# Side-chain swaps in a nanobody against a YlxR domain protein

The starting design is a nanobody modelled against a largely helical face of a YlxR domain-containing protein from Bacillales. All structures and binding effects described here are computed, not measured.

Target sequence: MKQRKVPLRKCVACQEMMPKKTLIRIVRSPEGEVSIDLTGKKSGRGAYLCGKTECFKLAHKSRALDRALKAPVGNEVYEQLARDFLAVEDEFLAAQAREEDEDE

Starting nanobody: QVQLVESGGGMVQPGGSLRLSCAASGFTDDKVLLSWVRRAPGKGPEWVSDIIAVFDMSWYADSVKGRFTISRDNAKNTLYLQMNSLKPEDTALYYCARTRHTRRDDTIHWGQGTQVTVSS

Predicted starting complex, target first:
């Protein structure tokens, strides 16, 4: 039997454990700025969400990012994240799939 | 084929209220950005409000914040703008618009507009 050695993280919305590379990371910087982290390299406290729109909707409604990032996340920040999520979702998911195939 | 038809405009006195409707067809996906934009006489277009229905999120221009409410009835595929405490400066032709909702669909669709006139 093959054994997986892939780091797992929990989606803060649906609570499922998934490979970290399949999740969108949202980070609160040391300065308090909240943004999507497409590279995984931004400094700060991170929270992970599925790429599914249902998970972002649930996170917004339940204020899951506020709890996960241990800070209030303002409505304006959720609004900007929503636009970013719509604009980059397909590109993020396509890049993650390609990374899996290019492991040499 | 995407179509947007605005309605509900008319003449009202300052302080009055109106509810605009935008009947949409040609899409049922709520993963879209929908907007109200207005054009006052002699002026360029002015953004009024946005909604992303899939996230149940909306936001407003400062000039209308607290007075206008955007909403969408997904079952009826209809976008609304509830306008309260109307002022003469709200007089404009109001359009609904659908903008890109994924990188594969970047077409902007506009309705014909509905006239709102606020005067004594």
């Amino acid at each position: 039997m093959k054994q997986r050695k892939v780091p797992l993280r929990k989606c803060v919305a649906c609570q499922e454990m998934m490979p970290k590379k399949t999740l969108i990371r949202i980070v609160r910087s040391p300065e308090g700025e909240v943004s999507i982290d497409l590279t995984g390299k931004k400094s700060g406290r991170g929270a992970y969400l599925c790429g599914k729109t249902e998970c972002f909707k649930l996170a917004h409604k339940s204020r899951a990012l506020d709890r996960a990032l241990k800070a209030p996340v303002g409505n304006e920040v959720y609004e900007q994240l929503a636009r970013d999520f719509l604009a980059v979702e397909d590109e993020f998911l396509a890049a993650q799939a390609r990374e899996e195939d290019e492991d040499e | 084929q995407v179509q947007l038809v605005e309605s509900g405009g008319g003449m009202v006195q300052p302080g009055g209220s109106l509810r605009l409707s935008c009947a949409a067809s040609g899409f049922t996906d709520d993963k879209v950005l929908l907007s109200w934009v207005r054009r006052a006489p002699g002026k360029g277009p002015e953004w009024v409000s946005d909604i992303i229905a899939v996230f149940d999120m909306s936001w407003y221009a400062d000039s209308v914040k607290g007075r206008f409410t955007i909403s969408r009835d997904n079952a009826k595929n209809t976008l609304y703008l509830q306008m309260n405490s109307l002022k003469p400066e709200d007089t404009a032709l109001y359009y609904c618009a659908r903008t890109r909702h994924t990188r594969r669909d970047d077409t902007i669709h506009w309705g014909q507009g509905t006239q709102v006139t606020v005067s004594s």

CDR2 supplies most of the interface. Its Phe55 nestles among target Thr53, Phe56, Lys57, Ala82, Phe85 and Leu86, flanked by binder Ile52, Val54, Met57 and Trp59. Binder Lys31, Asp50, Asp56 and Arg103 form salt bridges with target Glu89, Arg83, Lys61 and Glu91, respectively.

Each trial makes a swap in the current lead, the best design so far, and is judged against it.

## Trial 1: p.Arg103Leu

Leucine replaces the CDR3 arginine that pairs with target Glu91. Predicted affinity is higher, and this variant becomes the current lead. Leu103 rests against the same glutamate, suggesting that the salt bridge was worth little, as exposed ones often are.

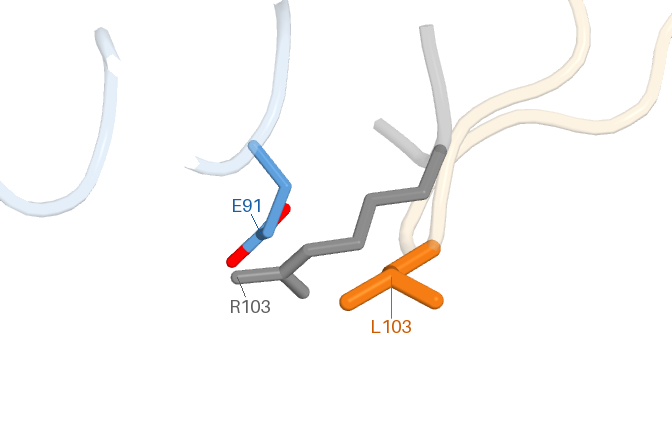
The p.Arg103Leu swap near target Glu91, with the old binder laid onto the new pose (old side chain gray, new orange, target blue). The close-ups each come from a single predicted structure, whose polar contacts are dashed; the discussion ignores those that don't recur across predictions.

## Trial 2: p.Ile52Thr

Ile52 in CDR2, which lies against target Ala82 and Leu86, becomes threonine. Predicted affinity is far lower. No reliable pose emerges, but a smaller, polar side chain probably suits this nonpolar patch poorly.

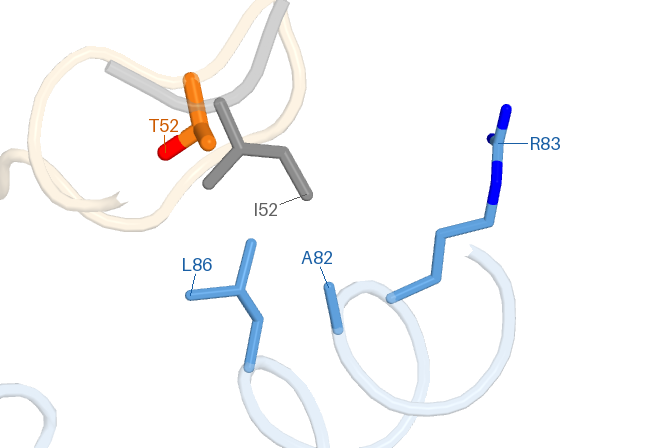
The p.Ile52Thr variant laid onto the earlier pose, with target Ala82, Arg83 and Leu86.

## Trial 3: p.Arg100His

Histidine replaces CDR3's Arg100, which only grazes target Asp90. Predicted affinity is about the same, so the current lead stays. His100 makes no lasting target contact, implying that the arginine's touch adds little.

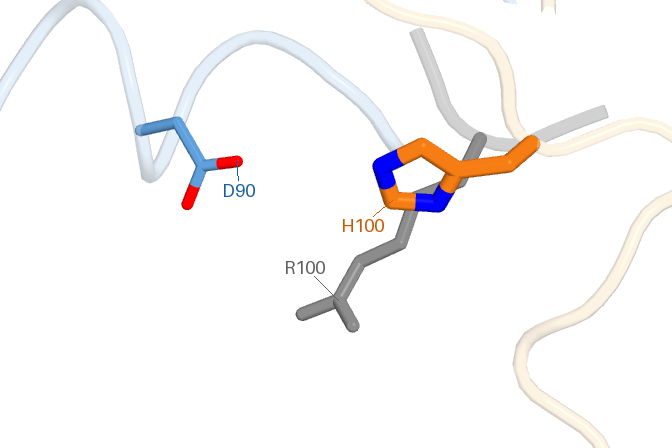
The p.Arg100His swap beside target Asp90.

## Trial 4: p.Lys31His

Lys31 in CDR1 touches target Thr53 and forms a salt bridge with Glu89. With histidine there, predicted affinity is essentially unchanged, and lysine is retained. His31 packs against and hydrogen-bonds to target Thr53, which binder Val54 now also touches. These gains may offset the lost charge pair.

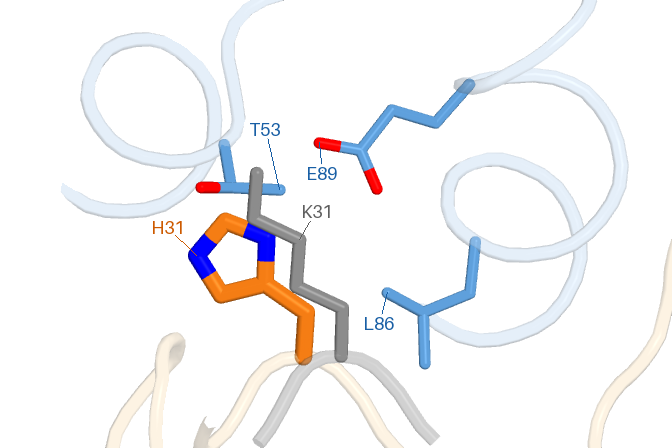
The p.Lys31His swap with target Thr53, Leu86 and Glu89.

## Trial 5: p.Thr102Phe

Thr102 in CDR3 just brushes target Ala87. Swapping it for phenylalanine lowers predicted affinity. The ring finds no stable partner on the target, so it may add bulk without useful packing.

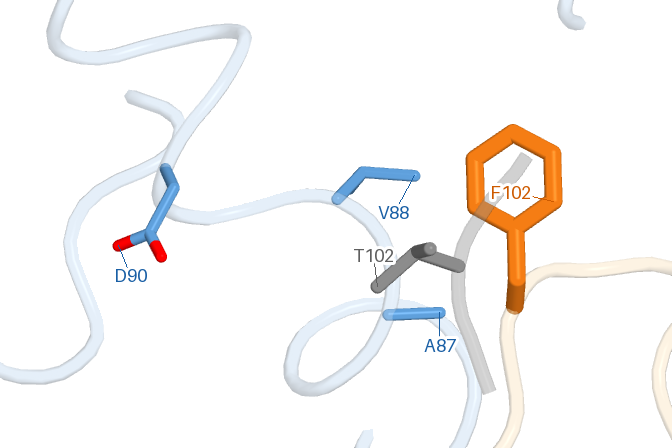
The p.Thr102Phe swap near target Ala87, Val88 and Asp90.

## Trial 6: p.Met57Phe

In the current lead, CDR2's Met57 fits among target His60, Tyr78, Glu79 and Ala82. Phenylalanine here gives much lower predicted affinity. The complex cannot be modelled with confidence; perhaps a rigid ring cannot follow the path of the flexible methionine.

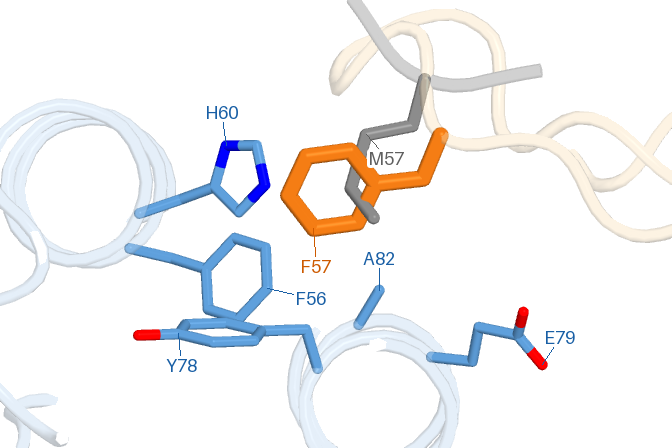
The p.Met57Phe swap among target Phe56, His60, Tyr78, Glu79 and Ala82.

## Trial 7: p.Trp59Asn

Asparagine replaces CDR2's Trp59, which lies against target Glu79 and hydrogen-bonds to it. Predicted affinity holds roughly level, and tryptophan stays. Asn59 still touches that glutamate. Binder Ile52 loses contact with target Leu86 while binder Lys31 and Val54 gain it, and the valine also reaches target Thr53. The large ring seems dispensable.

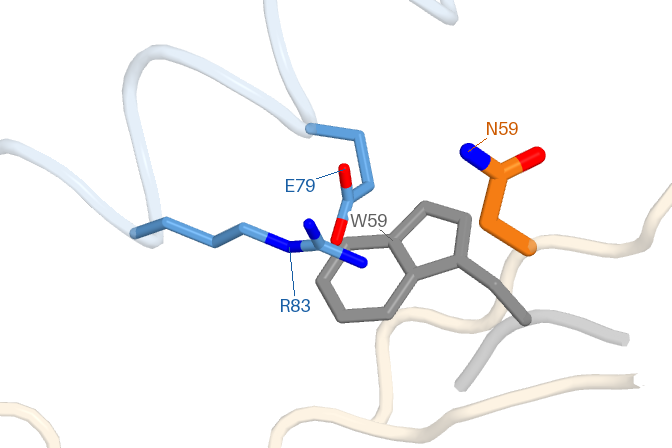
The p.Trp59Asn swap beside target Glu79 and Arg83.

## Trial 8: p.Lys31Ile

Binder Lys31, the partner of target Thr53 and Glu89, becomes isoleucine. Predicted affinity falls sharply, and there is no trustworthy pose. Unlike lysine or histidine, this side chain can form neither a salt bridge nor a hydrogen bond, which may explain the difference.

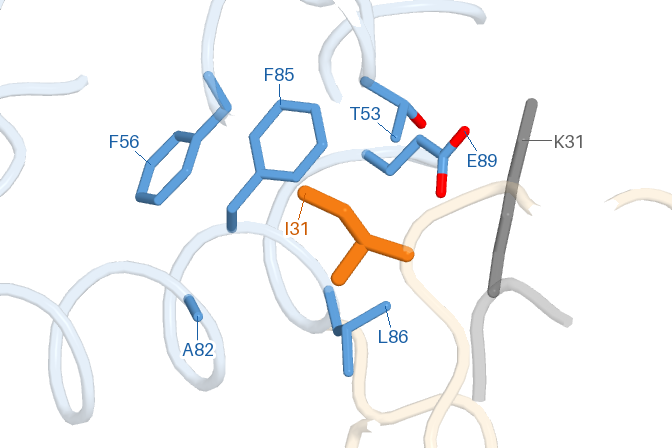
The p.Lys31Ile swap with target residues including Thr53, Leu86 and Glu89.

## Trial 9: p.Leu103Phe

Phenylalanine replaces binder Leu103, which leans on target Glu91. Predicted affinity hardly moves, so leucine remains. The ring settles against target Leu38, Ala87 and Val88, a reminder that broader contact need not improve a design.

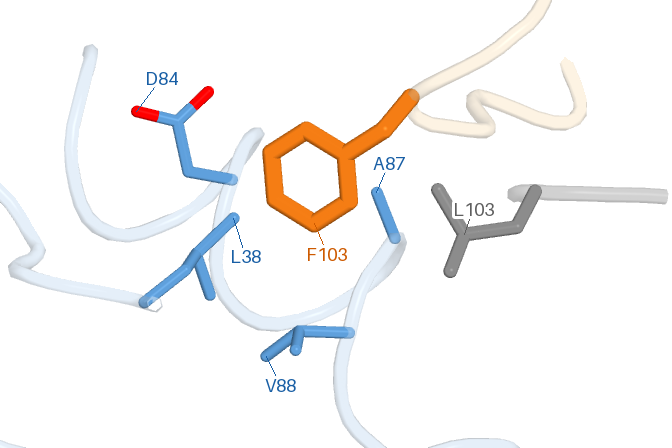
The p.Leu103Phe swap near target Leu38, Asp84, Ala87 and Val88, with the old binder laid onto the new pose.

## Trial 10: p.Thr102Met

Binder Thr102, in marginal contact with target Ala87, becomes methionine. The result is lower predicted affinity. Met102 skims the same alanine, so the contacts do not explain the loss.

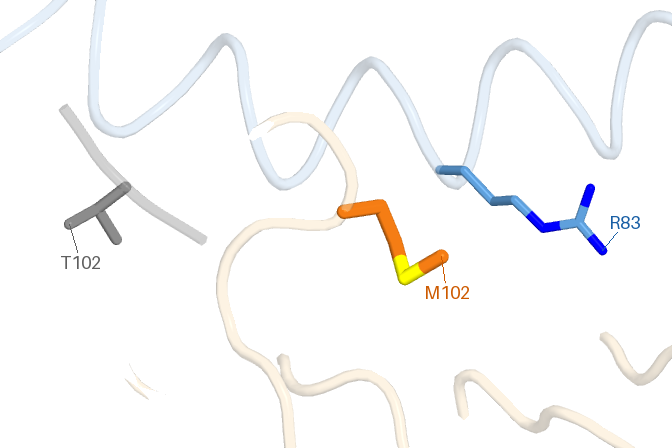
The p.Thr102Met swap near target Arg83, with the old binder laid onto the new pose.

## Trial 11: p.Leu33Glu

Glutamate replaces CDR1's Leu33, which scarcely reaches target Arg83 and Leu86. Predicted affinity rises, and the swap joins the current lead. Glu33 lies along target Arg83 and forms a salt bridge with it, while binder Leu103 gains contact with target Ala87. The likely benefit is a complementary charge where leucine was doing little.

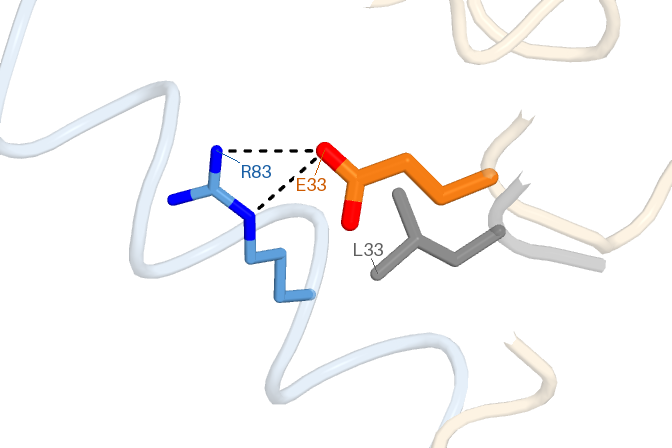
The p.Leu33Glu swap beside target Arg83.

## Trial 12: p.Arg100Lys

Binder Arg100, at the fringe of target Asp90, becomes lysine. Predicted affinity is higher, and the swap is carried forward. Lys100 has no persistent target contact, leaving the gain unexplained by the interface.

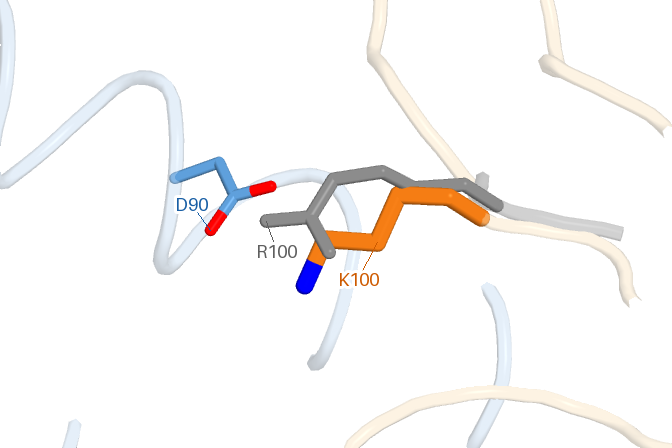
The p.Arg100Lys swap near target Asp90.

## Trial 13: p.Thr102Ser

Serine removes a methyl group from binder Thr102, which lightly touches target Ala87. Predicted affinity comes out lower. Ser102 grazes target Ala87 and Asp90, and binder His101 trades packing against that alanine for a backbone hydrogen bond to it. Since larger and smaller replacements both lose ground, threonine's branched shape may help set the loop's conformation.

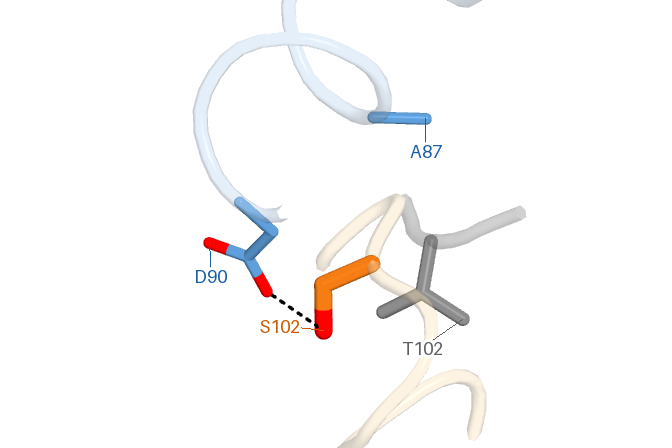
The p.Thr102Ser swap with target Ala87 and Asp90.

## Trial 14: p.Lys31Val

Binder Lys31 now lies along target Thr53, Leu86 and Glu89, keeping its salt bridge. With valine in its place, predicted affinity is far lower. The pose is uncertain, but the result echoes isoleucine: branched, nonpolar side chains appear unsuited to this position.

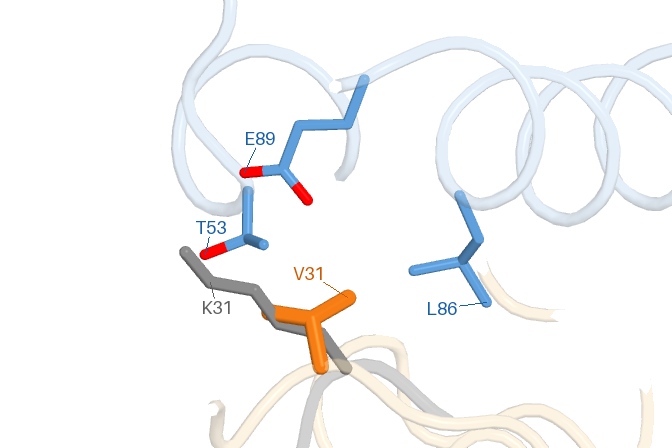
The p.Lys31Val swap near target Thr53, Leu86 and Glu89.

## Trial 15: p.Met57Leu

Leucine takes the place of binder Met57 amid target His60, Tyr78, Glu79 and Ala82. Predicted affinity drops. Of those partners, Leu57 keeps only His60. Binder Lys31 also loses contact with target Leu86, and binder Trp59 with target Arg83. Though similar in volume, leucine probably lacks methionine's reach.

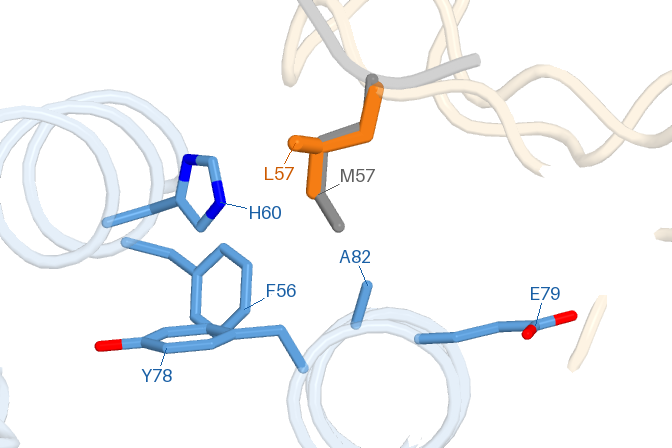
The p.Met57Leu swap among target Phe56, His60, Tyr78, Glu79 and Ala82.

## Trial 16: p.Phe55Tyr

Tyrosine adds a hydroxyl to binder Phe55, which is surrounded by target Thr53, Phe56, Lys57, Ala82, Phe85 and Leu86. Predicted affinity is much lower, with no dependable pose. This largely nonpolar pocket may offer the hydroxyl neither room nor a hydrogen-bond partner.

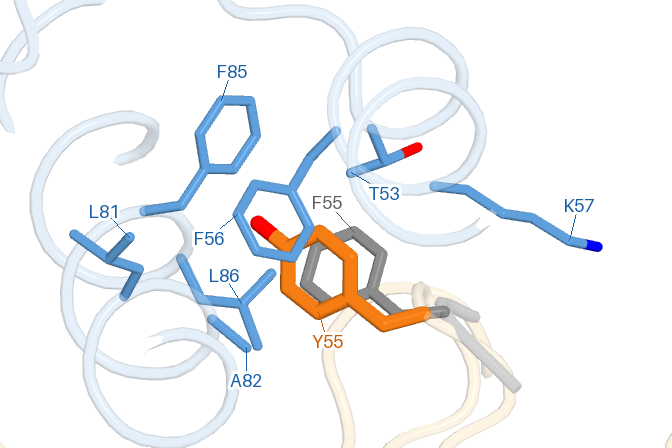
The p.Phe55Tyr variant laid onto the earlier pose, with target residues including Phe56, Leu81, Ala82 and Phe85.

## Trial 17: p.Met57Pro

Binder Met57, still touching target His60, Tyr78, Glu79 and Ala82, becomes proline. A steep fall in predicted affinity follows, and the binder cannot be placed reliably. Proline has little reach and restricts the backbone, so it may both vacate the site and distort CDR2.

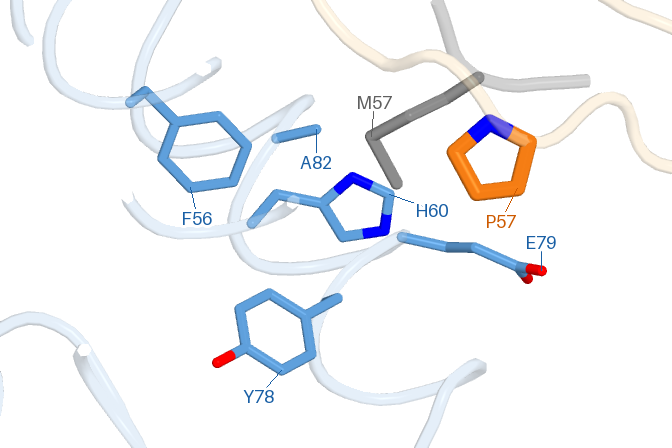
The p.Met57Pro variant laid onto the earlier pose, with target Phe56, His60, Tyr78, Glu79 and Ala82.

## Trial 18: p.Val54Ser

Val54 in CDR2 sits against target Thr53. Serine here leaves predicted affinity far lower. Ser54 only skims target Thr53 and Lys57, and binder Lys31 loses its contact with that threonine. Valine's nonpolar bulk may hold this edge of the interface together.

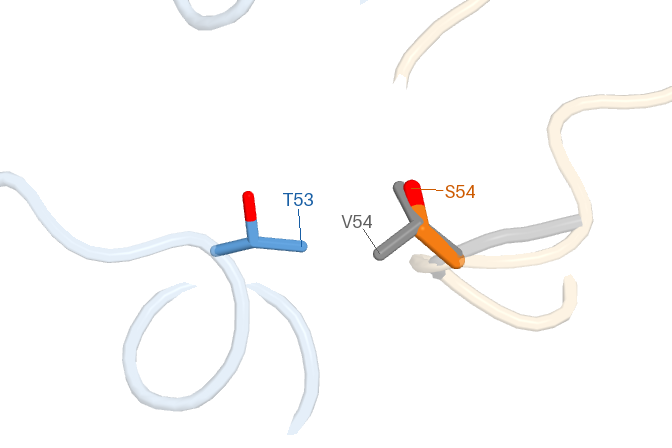
The p.Val54Ser swap beside target Thr53.

## Trial 19: p.Leu103Phe

With Glu33 and Lys100 in the current lead, binder Leu103 contacts target Ala87 and Val88, and it is again swapped for phenylalanine. Predicted affinity is lower. Phe103 instead meets target Leu38 and Glu91 and forms a backbone hydrogen bond with target Ala87. Leucine may now have a better fit to lose, which would explain why a previously neutral swap carries a cost.

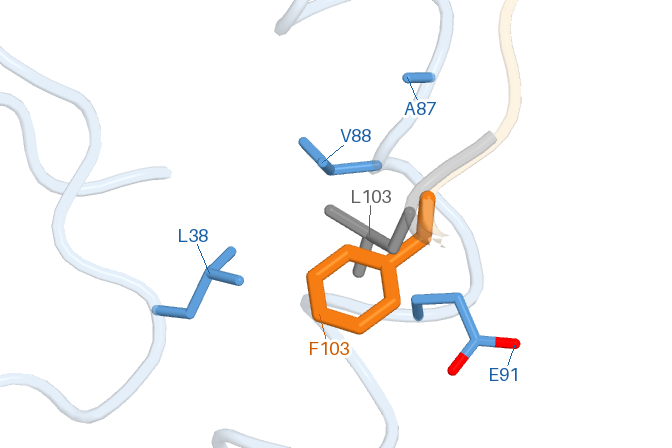
The p.Leu103Phe swap with target Leu38, Ala87, Val88 and Glu91.

## The resulting design: p.Leu33Glu + p.Arg100Lys + p.Arg103Leu

The best design is the one from trial 12. Its predicted affinity is far higher than the starting design's, and its interface is modelled with moderate confidence.

Final nanobody: QVQLVESGGGMVQPGGSLRLSCAASGFTDDKVELSWVRRAPGKGPEWVSDIIAVFDMSWYADSVKGRFTISRDNAKNTLYLQMNSLKPEDTALYYCARTKHTLRDDTIHWGQGTQVTVSS

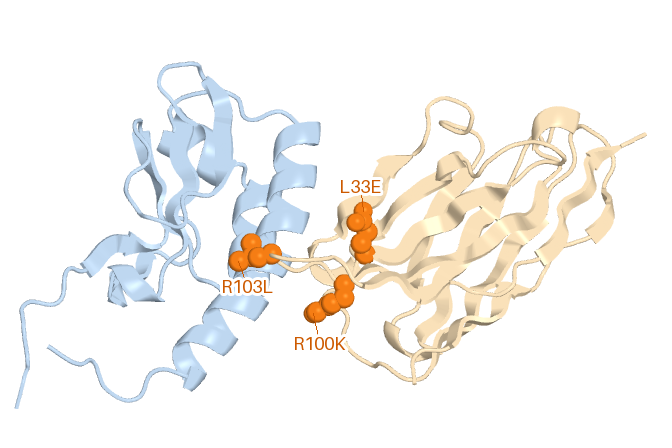
The whole complex, target pale blue and binder pale orange, with p.Leu33Glu + p.Arg100Lys + p.Arg103Leu as orange spheres.

## What this target wants from a binder

The predictions favor a closely fitted, nonpolar CDR2. Binder Phe55 fills the pocket around target Phe56 and Phe85, Ile52 covers target Leu86, Val54 meets target Thr53, and a flexible, unbranched Met57 reaches from target His60 to Tyr78. Binder position 59 is more forgiving, accepting asparagine as well as tryptophan.

Around that core, they favor complementary charges: binder Glu33 joins Asp50 at target Arg83, and binder Lys31 pairs with target Glu89, although a hydrogen-bonding histidine does about as well as that lysine. In CDR3 they prefer Leu103 against target Ala87 and Val88, along with binder Lys100 and Thr102, whose roles may be indirect.

The binder swaps to avoid, on these predictions, are those that add a hydroxyl at 52, 54 or 55, put a ring or branch at 57, place a branched nonpolar residue at 31, or replace the threonine at 102.